# Building a Nanobody Interface on a Bacterial Endonuclease III

## The two chains and the site

The target is endonuclease III from a Chloroflexota bacterium, a member of a family of DNA repair enzymes. The binder is a nanobody of 121 residues. Residues are numbered sequentially along each chain as shown, not by an antibody numbering scheme.

Target sequence: MPRKTELSQRVRATDKILVRVFGNPQLQGGDPVEALVGCILSQATTDAQSDAAYDALIAKYPTWGKLRDARVTDIARVIRASGLANDKARYIKHALQFIERERGKINLDFLNAMGTADARKWLMQMQGVGPKTASIVLLFAQKRPVFPVDTHVHRVTRRLGWISEKTSAEQAHELLEAQIPPKRYYALHVNLIRLGREICRAQNPRCAICPLKDLCAYFQRTQ

Starting nanobody: QVQLQESGGGLVQAGGSLRLSCAASGRIPYGSMFGWFRQAPGTEREFVAAIVRKLNTTYYADSVKGRFTISIDKAKNTVYLQMNSLKPEDTAVYYCAAADKEGSLNSYDYWGQGTQVTVSS

This is the structural model for those sequences.
């Protein structure tokens, strides 16, 4: 077990406060094929547009087998709202074909028997699946202990003083995983993003209403 | 235009179980959030549980944690609340609610008519 530190104590205190403000999001796990398709659709677009594209896709192709068998041009037309529709359609179809070719069925549950590094490497064999997409699929569907660092998480954790001003998002991933209990990765990730969107904004942060004032290095330095 | 219909309420003895269903019809976005609320006479409506459709992310009020389970059948757009170890204080009208996207746990756009749950001692 990692030894408790002053930083680890501040992380845990922050988590408790954010749970009181935003709730305690729990991940129940899900279909990793759904997570993969959803993640591809979400690239370079809004949640509203990718959600609409997913709805249209499933309405027309209610099984993964029907989607795998559809022509790329037909898929692209259905998902046009998501943007980058030709590339996304090609990636989705290739992914479904690859999974069936390698495993005999369009199912990714076998990844449970692999270590995280091997599972990520396996997923990344698919065109359009980079390290971030693979990690999200493993977190969402398999509840694997990965702490994703997006722009909101990076900004907020830097302002809180959990990482230095010079720490990159890639470096932050490893540093933050060492300080956060693995069972809290998902909930803290979600709640830090919500804080970053609503309160700890990139410009004009709303520090006056921030629930983390007493734990925030940025706020204390700017008084 | 989302319509929500609850069912599964009734009378049950303390320690018993009930399963509530909420059938959603109309256009249900992939990213929709569904919630269960309850209201006893003379009280404010209180949050019970929520689920985000696309991620299966769930939330629970402290008073029901460990006893209640929210789930969704995405193909049927039906949300369930499995209520175990029921107590008399769980007696209330239970309401299903929906929002087009994840947001505040207490802010929903559509509401069902409610179903009565009565837990006797």

The site on the target combines three kinds of surface. One is acidic and helical, with Glu34, Asp51 and Asp55 beside Tyr54. The second is a loop running from Gly23 to Gly30, rich in glycine and offering many backbone groups. The third is a mixed patch of Phe140, Tyr186, Val190 and Arg194.

The starting nanobody meets this site mostly through CDR2. Its Lys54 forms a salt bridge with target Asp51, Leu55 packs on Phe140, and Asn56 hydrogen-bonds to the backbone of Gly29. Thr57 contacts Pro25 and Tyr186, Thr58 pairs backbone to backbone with Gln26, and Tyr59 lies against Gly23, Asn24 and Pro25. From CDR1, Tyr30 reaches the acidic helices, and framework Lys74 forms a salt bridge with Glu34.

Both the structures and the effects on binding are computed, and none of them has been tested in the laboratory. Each mutant below is built on the running best, the highest-ranked design up to that point, and is compared with it.

## 1. Lysine in place of Thr57

The first mutation puts lysine in place of Thr57, in the middle of CDR2. The mutant ranks far lower than the starting design, which remains the running best. Thr57 packs on target Pro25 and Tyr186 and hydrogen-bonds to Tyr186. Lys57 still touches Pro25 but trades Tyr186 for Val190, and the hydrogen bond is gone. Leu55 gains contacts with Glu34 and Ala35, which evidently do not compensate. A likely reason is that a long, charged chain gains little beside proline and valine.

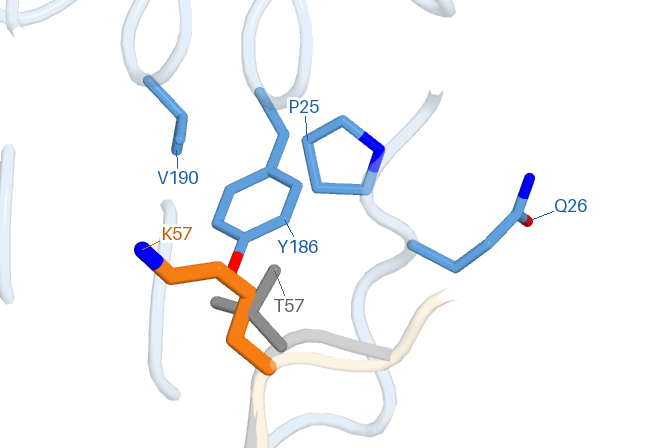
Lysine in place of Thr57, with the old side chain in gray, the new one in orange and target residues Pro25, Gln26, Tyr186 and Val190 in blue. In every panel, a dashed line is a polar contact in that particular model; some don't hold up in repeat predictions, and the text doesn't count them.

## 2. Phenylalanine in place of Thr57

The same position now receives phenylalanine, large and nonpolar. Computed binding goes down, and the starting design is kept. Phe57 leaves both Pro25 and Tyr186 and packs instead on target Phe140 and Val190, while the binder's Tyr60 picks up a contact with Gln26. The new contacts are greasy and reasonable in themselves, but phenylalanine cannot replace the hydrogen bond to Tyr186, and that loss probably contributes.

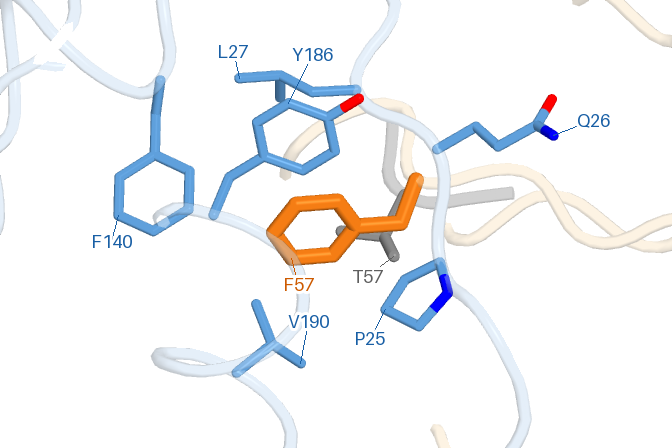
Phenylalanine in place of Thr57, near target residues Pro25, Phe140, Tyr186 and Val190.

## 3. Methionine in place of Ser104

This mutation moves to CDR3, where methionine replaces Ser104. It is predicted to be tolerated: the mutant ranks about level with the running best, which stays unchanged. Ser104 has no lasting contact with the target. Met104 only grazes Val21 and Arg194, and neighboring Gly103 gains a hydrogen bond from its backbone to Arg194. It seems that a position with so little contact has little to lose, and here little to gain.

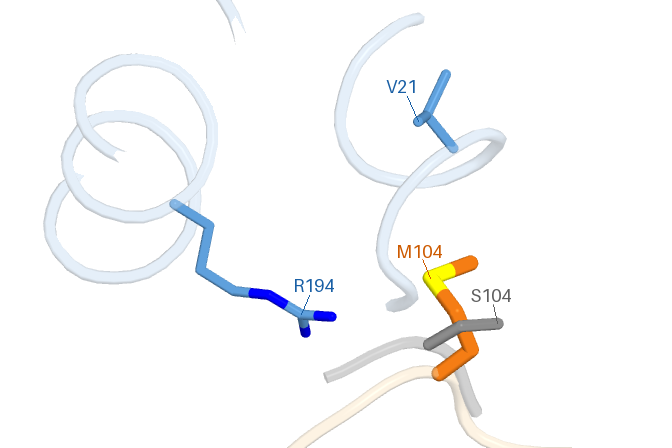
Methionine in place of Ser104, near target residues Val21 and Arg194.

## 4. Aspartate in place of Tyr30

In CDR1, aspartate takes the place of Tyr30. The mutation is predicted to be highly damaging, and the starting design is again retained. Tyr30 packs on target Glu34, Asp51 and Tyr54, hydrogen-bonds to Glu34, and uses its backbone to hydrogen-bond to Asp55. For the mutant, the modeling gives no arrangement reliable enough to read contacts from. The chemistry still suggests a reason: aspartate brings a negative charge to a surface that already holds three acids, and gives up the aromatic ring.

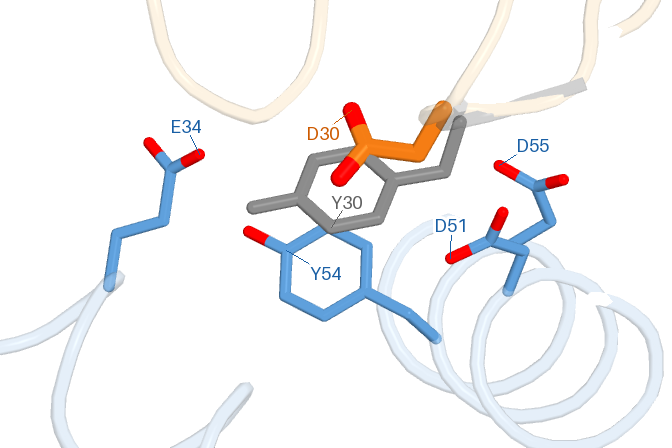
Aspartate in place of Tyr30, laid onto the earlier design's position near target residues Glu34, Asp51, Tyr54 and Asp55.

## 5. Isoleucine in place of Tyr59

Isoleucine replaces Tyr59, near the end of CDR2. The mutant ranks lower, so the starting design carries on. Tyr59 packs on Gly23, Asn24 and Pro25 of the target loop. Ile59 keeps the glycine and the proline but loses Asn24, while Leu105 in CDR3 gains a contact with Phe22. The smaller side chain, lacking an aromatic ring, probably covers the loop less well.

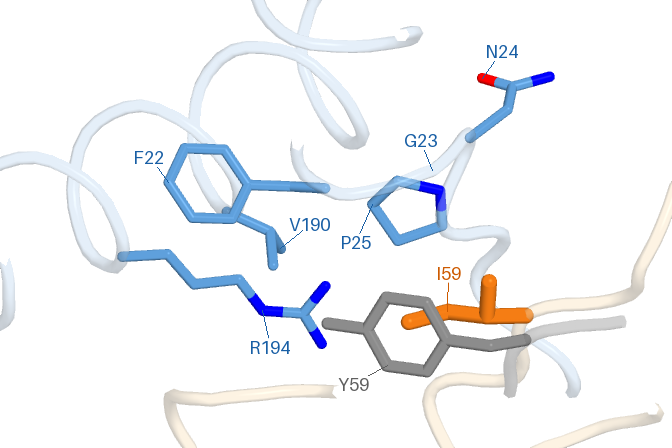
Isoleucine in place of Tyr59, near target residues Gly23, Asn24 and Pro25.

## 6. Alanine in place of Thr58

Here alanine replaces Thr58, which sits between two positions already examined. Predicted binding is stronger, and this mutant becomes the running best. The direct contacts do not change: residue 58 still pairs backbone to backbone with Gln26 and packs on Gln28. What is new comes from Tyr60, which now packs on Gln26 and hydrogen-bonds to Gln28. The threonine hydroxyl appears dispensable, since the backbone pairing survives without it.

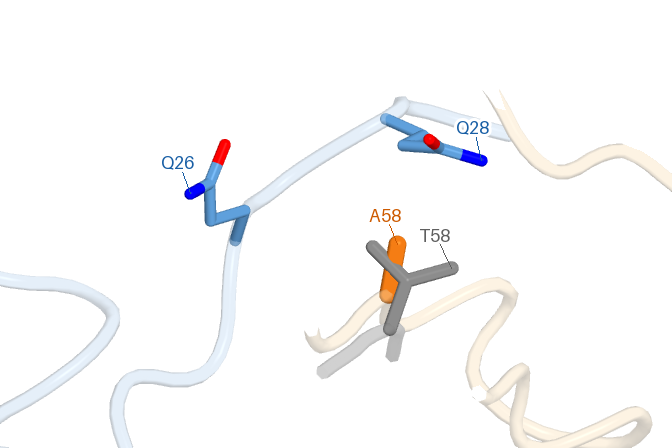
Alanine in place of Thr58, near target residues Gln26 and Gln28.

## 7. Isoleucine for Tyr30, asparagine for Gly31, tyrosine for Thr57 and aspartate for Glu102

Four mutations arrive together on the design carrying Ala58: isoleucine in place of Tyr30, asparagine in place of Gly31, tyrosine in place of Thr57, and aspartate in place of Glu102. The mutant ranks far lower, and the Ala58 design stays in front. Ile30 keeps its backbone hydrogen bond to Asp55 but loses both contacts with Glu34. Asn31, like Gly31, only brushes Asp51. Tyr57 packs on Pro25, Tyr186 and Val190, yet lacks threonine's hydrogen bond to Tyr186. Asp102, one carbon shorter than glutamate, no longer forms the salt bridge with Arg194. Nearby, Asn56 shifts its contacts along the loop, and Ile70 loses a backbone hydrogen bond to Gln28. Several losses coincide, so the blame cannot be divided among the four.

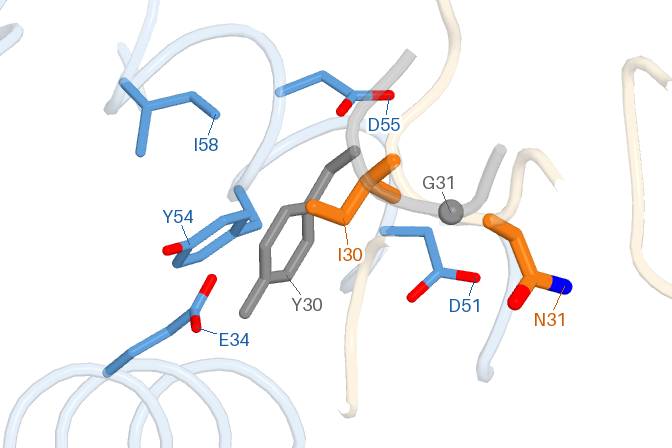
Isoleucine in place of Tyr30 and asparagine in place of Gly31, near target residues Glu34, Asp51, Tyr54 and Asp55.

## 8. Tyrosine in place of Leu55

Tyrosine now replaces Leu55, at the tip of CDR2. The mutation is predicted to be advantageous, and the design with Tyr55 and Ala58 becomes the running best. The listed contact is the same before and after, packing on target Phe140, so the contacts alone do not explain the gain. One inference is that an aromatic ring suits Phe140 better than leucine's branched chain.

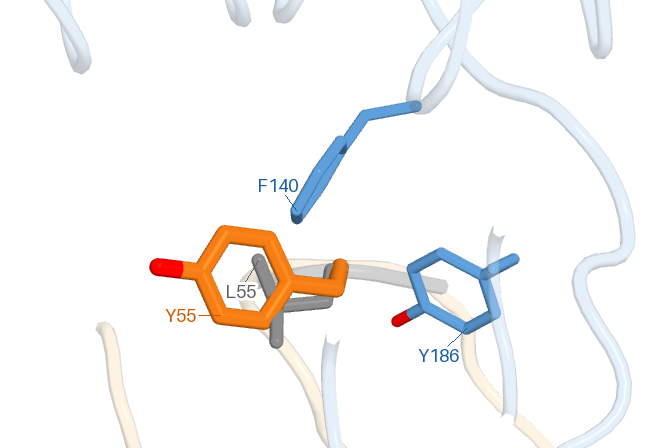
Tyrosine in place of Leu55, near target residues Phe140 and Tyr186.

## 9. Leucine for Ile28, arginine for Lys54, glutamate for Tyr55 and phenylalanine for Tyr59

This mutant combines leucine in place of Ile28, arginine in place of Lys54, glutamate in place of Tyr55, and phenylalanine in place of Tyr59. It ranks lower than the running best, which is kept. Leu28 loses a faint contact with Asp55. Arg54 preserves the salt bridge with Asp51 but sits near target Arg197, a like charge. Glu55 still packs on Phe140, though a charged group is a poor match for that ring. Phe59 keeps its packing on the loop but loses the hydrogen bond Tyr59 makes to Arg194 in this background. Which of these matters most cannot be told from the combination.

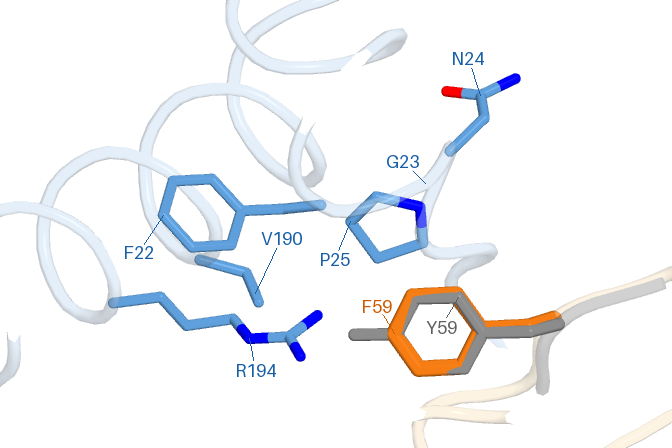
Phenylalanine in place of Tyr59, near target residues Gly23, Asn24, Pro25 and Arg194.

## 10. Tyrosine for Asn56, methionine for Ala58, tryptophan for Glu102 and glutamate for Asn106

Four more mutations come as a set: tyrosine in place of Asn56, methionine in place of Ala58, tryptophan in place of Glu102, and glutamate in place of Asn106. Computed binding goes up, and the mutant becomes the running best with all four. Tyr56 gives up the hydrogen bond to the backbone of Gly29 but packs on Gln28 and pairs with it backbone to backbone. Met58 keeps the pairing with Gln26 and packs on both Gln26 and Gln28. Trp102 exchanges a salt bridge with Arg194 for packing on Val190, and Glu106, like Asn106, has no lasting contact. Elsewhere, Arg53 forms a salt bridge with Glu34 and Tyr55 reaches Ala35, while Tyr30 loses its hydrogen bond to Glu34, Tyr60 its packing on Gln26, and Ile70 its backbone hydrogen bond to Gln28. Greater nonpolar coverage may help, but no single mutation can claim the gain.

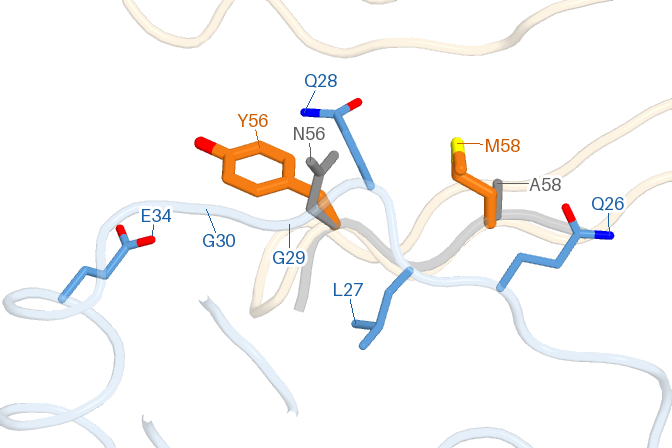
Methionine in place of Ala58 and tyrosine in place of Asn56, near target residues Gln26, Gln28 and Gly29.

## 11. Asparagine in place of Tyr59

Position 59 is revisited in the new background, with asparagine in place of tyrosine. Predicted binding is weaker, and the running best does not change. Asn59 hydrogen-bonds to the backbone of Asn24 and still packs on Pro25, but the contact with Gly23 disappears. The new hydrogen bond apparently does not repay the loss of a large aromatic side chain.

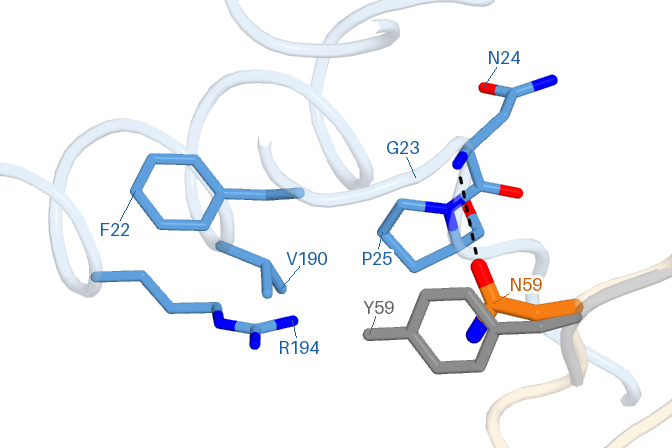
Asparagine in place of Tyr59, near target residues Gly23, Asn24 and Pro25.

## 12. Valine in place of Thr57

Valine, close to threonine in size but without its hydroxyl, replaces Thr57. The mutant ranks lower and is not carried forward. Val57 still packs on both Pro25 and Tyr186; only the hydrogen bond to Tyr186 is missing. This is the cleanest comparison at the position, and it suggests that the hydrogen bond itself is worth having.

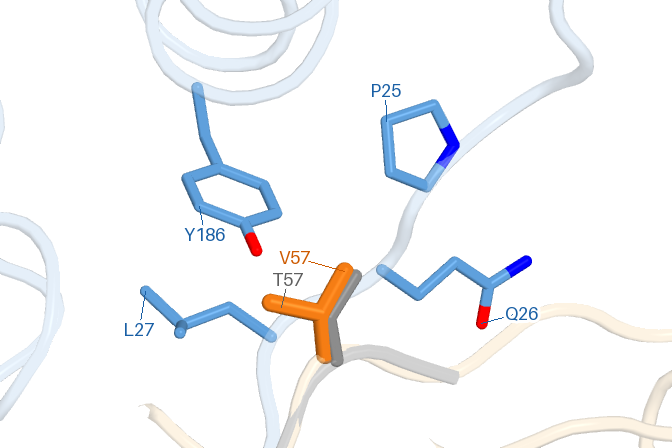
Valine in place of Thr57, near target residues Pro25 and Tyr186.

## 13. Phenylalanine in place of Tyr55

Phenylalanine replaces Tyr55, removing only the hydroxyl. The ranking barely moves, and the running best keeps its tyrosine. Phe55 still packs on Phe140, though the contact with Ala35 is lost. The inference is that the hydroxyl adds little here.

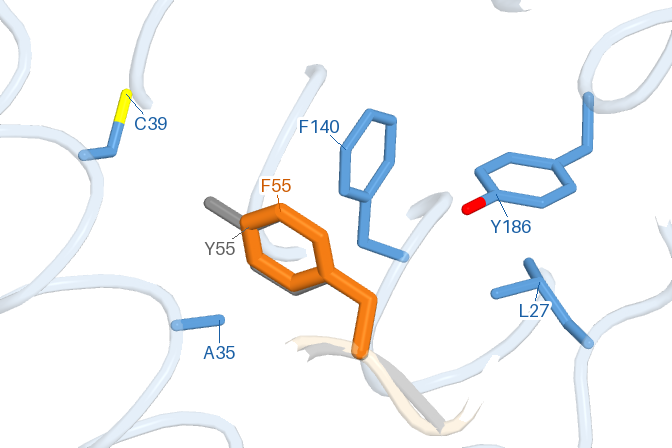
Phenylalanine in place of Tyr55, near target residues Ala35 and Phe140.

## 14. Leucine in place of Tyr55

Leucine returns to position 55, this time in the improved background. Computed binding goes down, so Tyr55 stays. Leu55 packs on Phe140 but not on Ala35, the same listed contacts as phenylalanine, which held its rank. The difference therefore seems to lie in the aromatic ring rather than in the contact with Ala35.

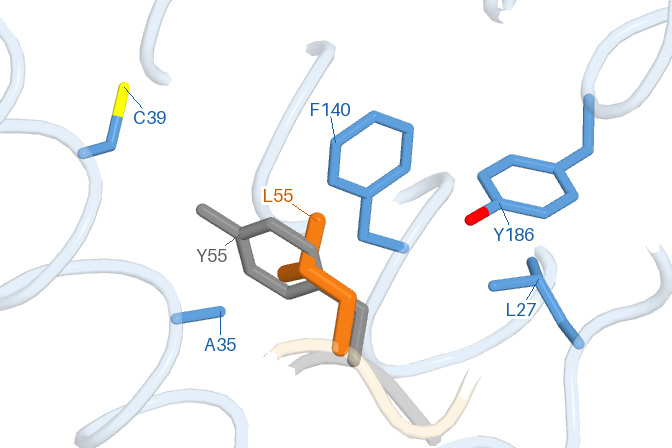
Leucine in place of Tyr55, near target residues Ala35 and Phe140.

## The final design

The overall best is the mutant with Tyr55, Tyr56, Met58, Trp102 and Glu106, and it ranks far higher than the starting design.

Final nanobody: QVQLQESGGGLVQAGGSLRLSCAASGRIPYGSMFGWFRQAPGTEREFVAAIVRKYYTMYYADSVKGRFTISIDKAKNTVYLQMNSLKPEDTAVYYCAAADKWGSLESYDYWGQGTQVTVSS

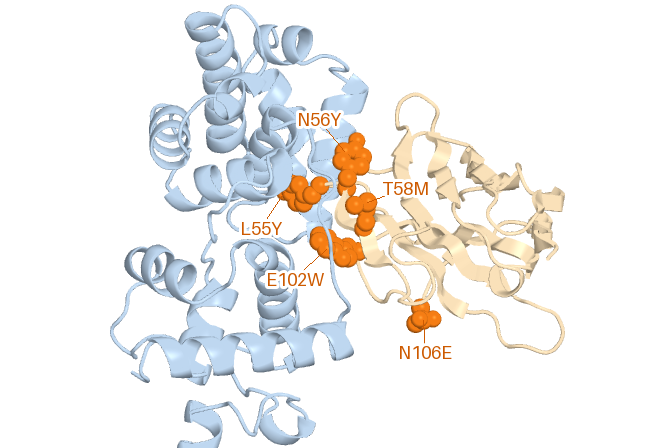
The whole final complex, with the target in pale blue, the nanobody in pale orange and the side chains that differ from the start as orange spheres.

## What this target wants from a binder

The predictions favor a CDR2 in which each position has its own task. Position 55 wants an aromatic ring against Phe140: tyrosine and phenylalanine rank alike, and leucine falls behind in both backgrounds. Position 57 wants threonine, small and able to hydrogen-bond to Tyr186. Lysine, phenylalanine and valine each rank lower there, and tyrosine appears only in a poor combination. Position 59 wants tyrosine over the Gly23 to Pro25 loop, since isoleucine and asparagine both weaken predicted binding. Phenylalanine there was tried only alongside other mutations, so its own effect is unknown.

Position 58 tolerates change, because its backbone pairing with Gln26 persists with threonine, alanine or methionine. Alanine is favored over threonine on its own; methionine, like Tyr56 and Trp102, is supported only as part of a successful set.

Toward the acidic helices, the final model places Arg27, Arg53, Lys54 and Lys74 in salt bridges with Asp55, Glu34, Asp51 and Glu34 respectively. That is sensible charge matching, although no mutation tests any of these residues alone. Tyr30 belongs in the same region, and aspartate there is the clearest thing to avoid. The predictions also advise against giving up the hydrogen bond at position 57 for bulk or charge, and against trading the aromatic rings at positions 55 and 59 for smaller side chains.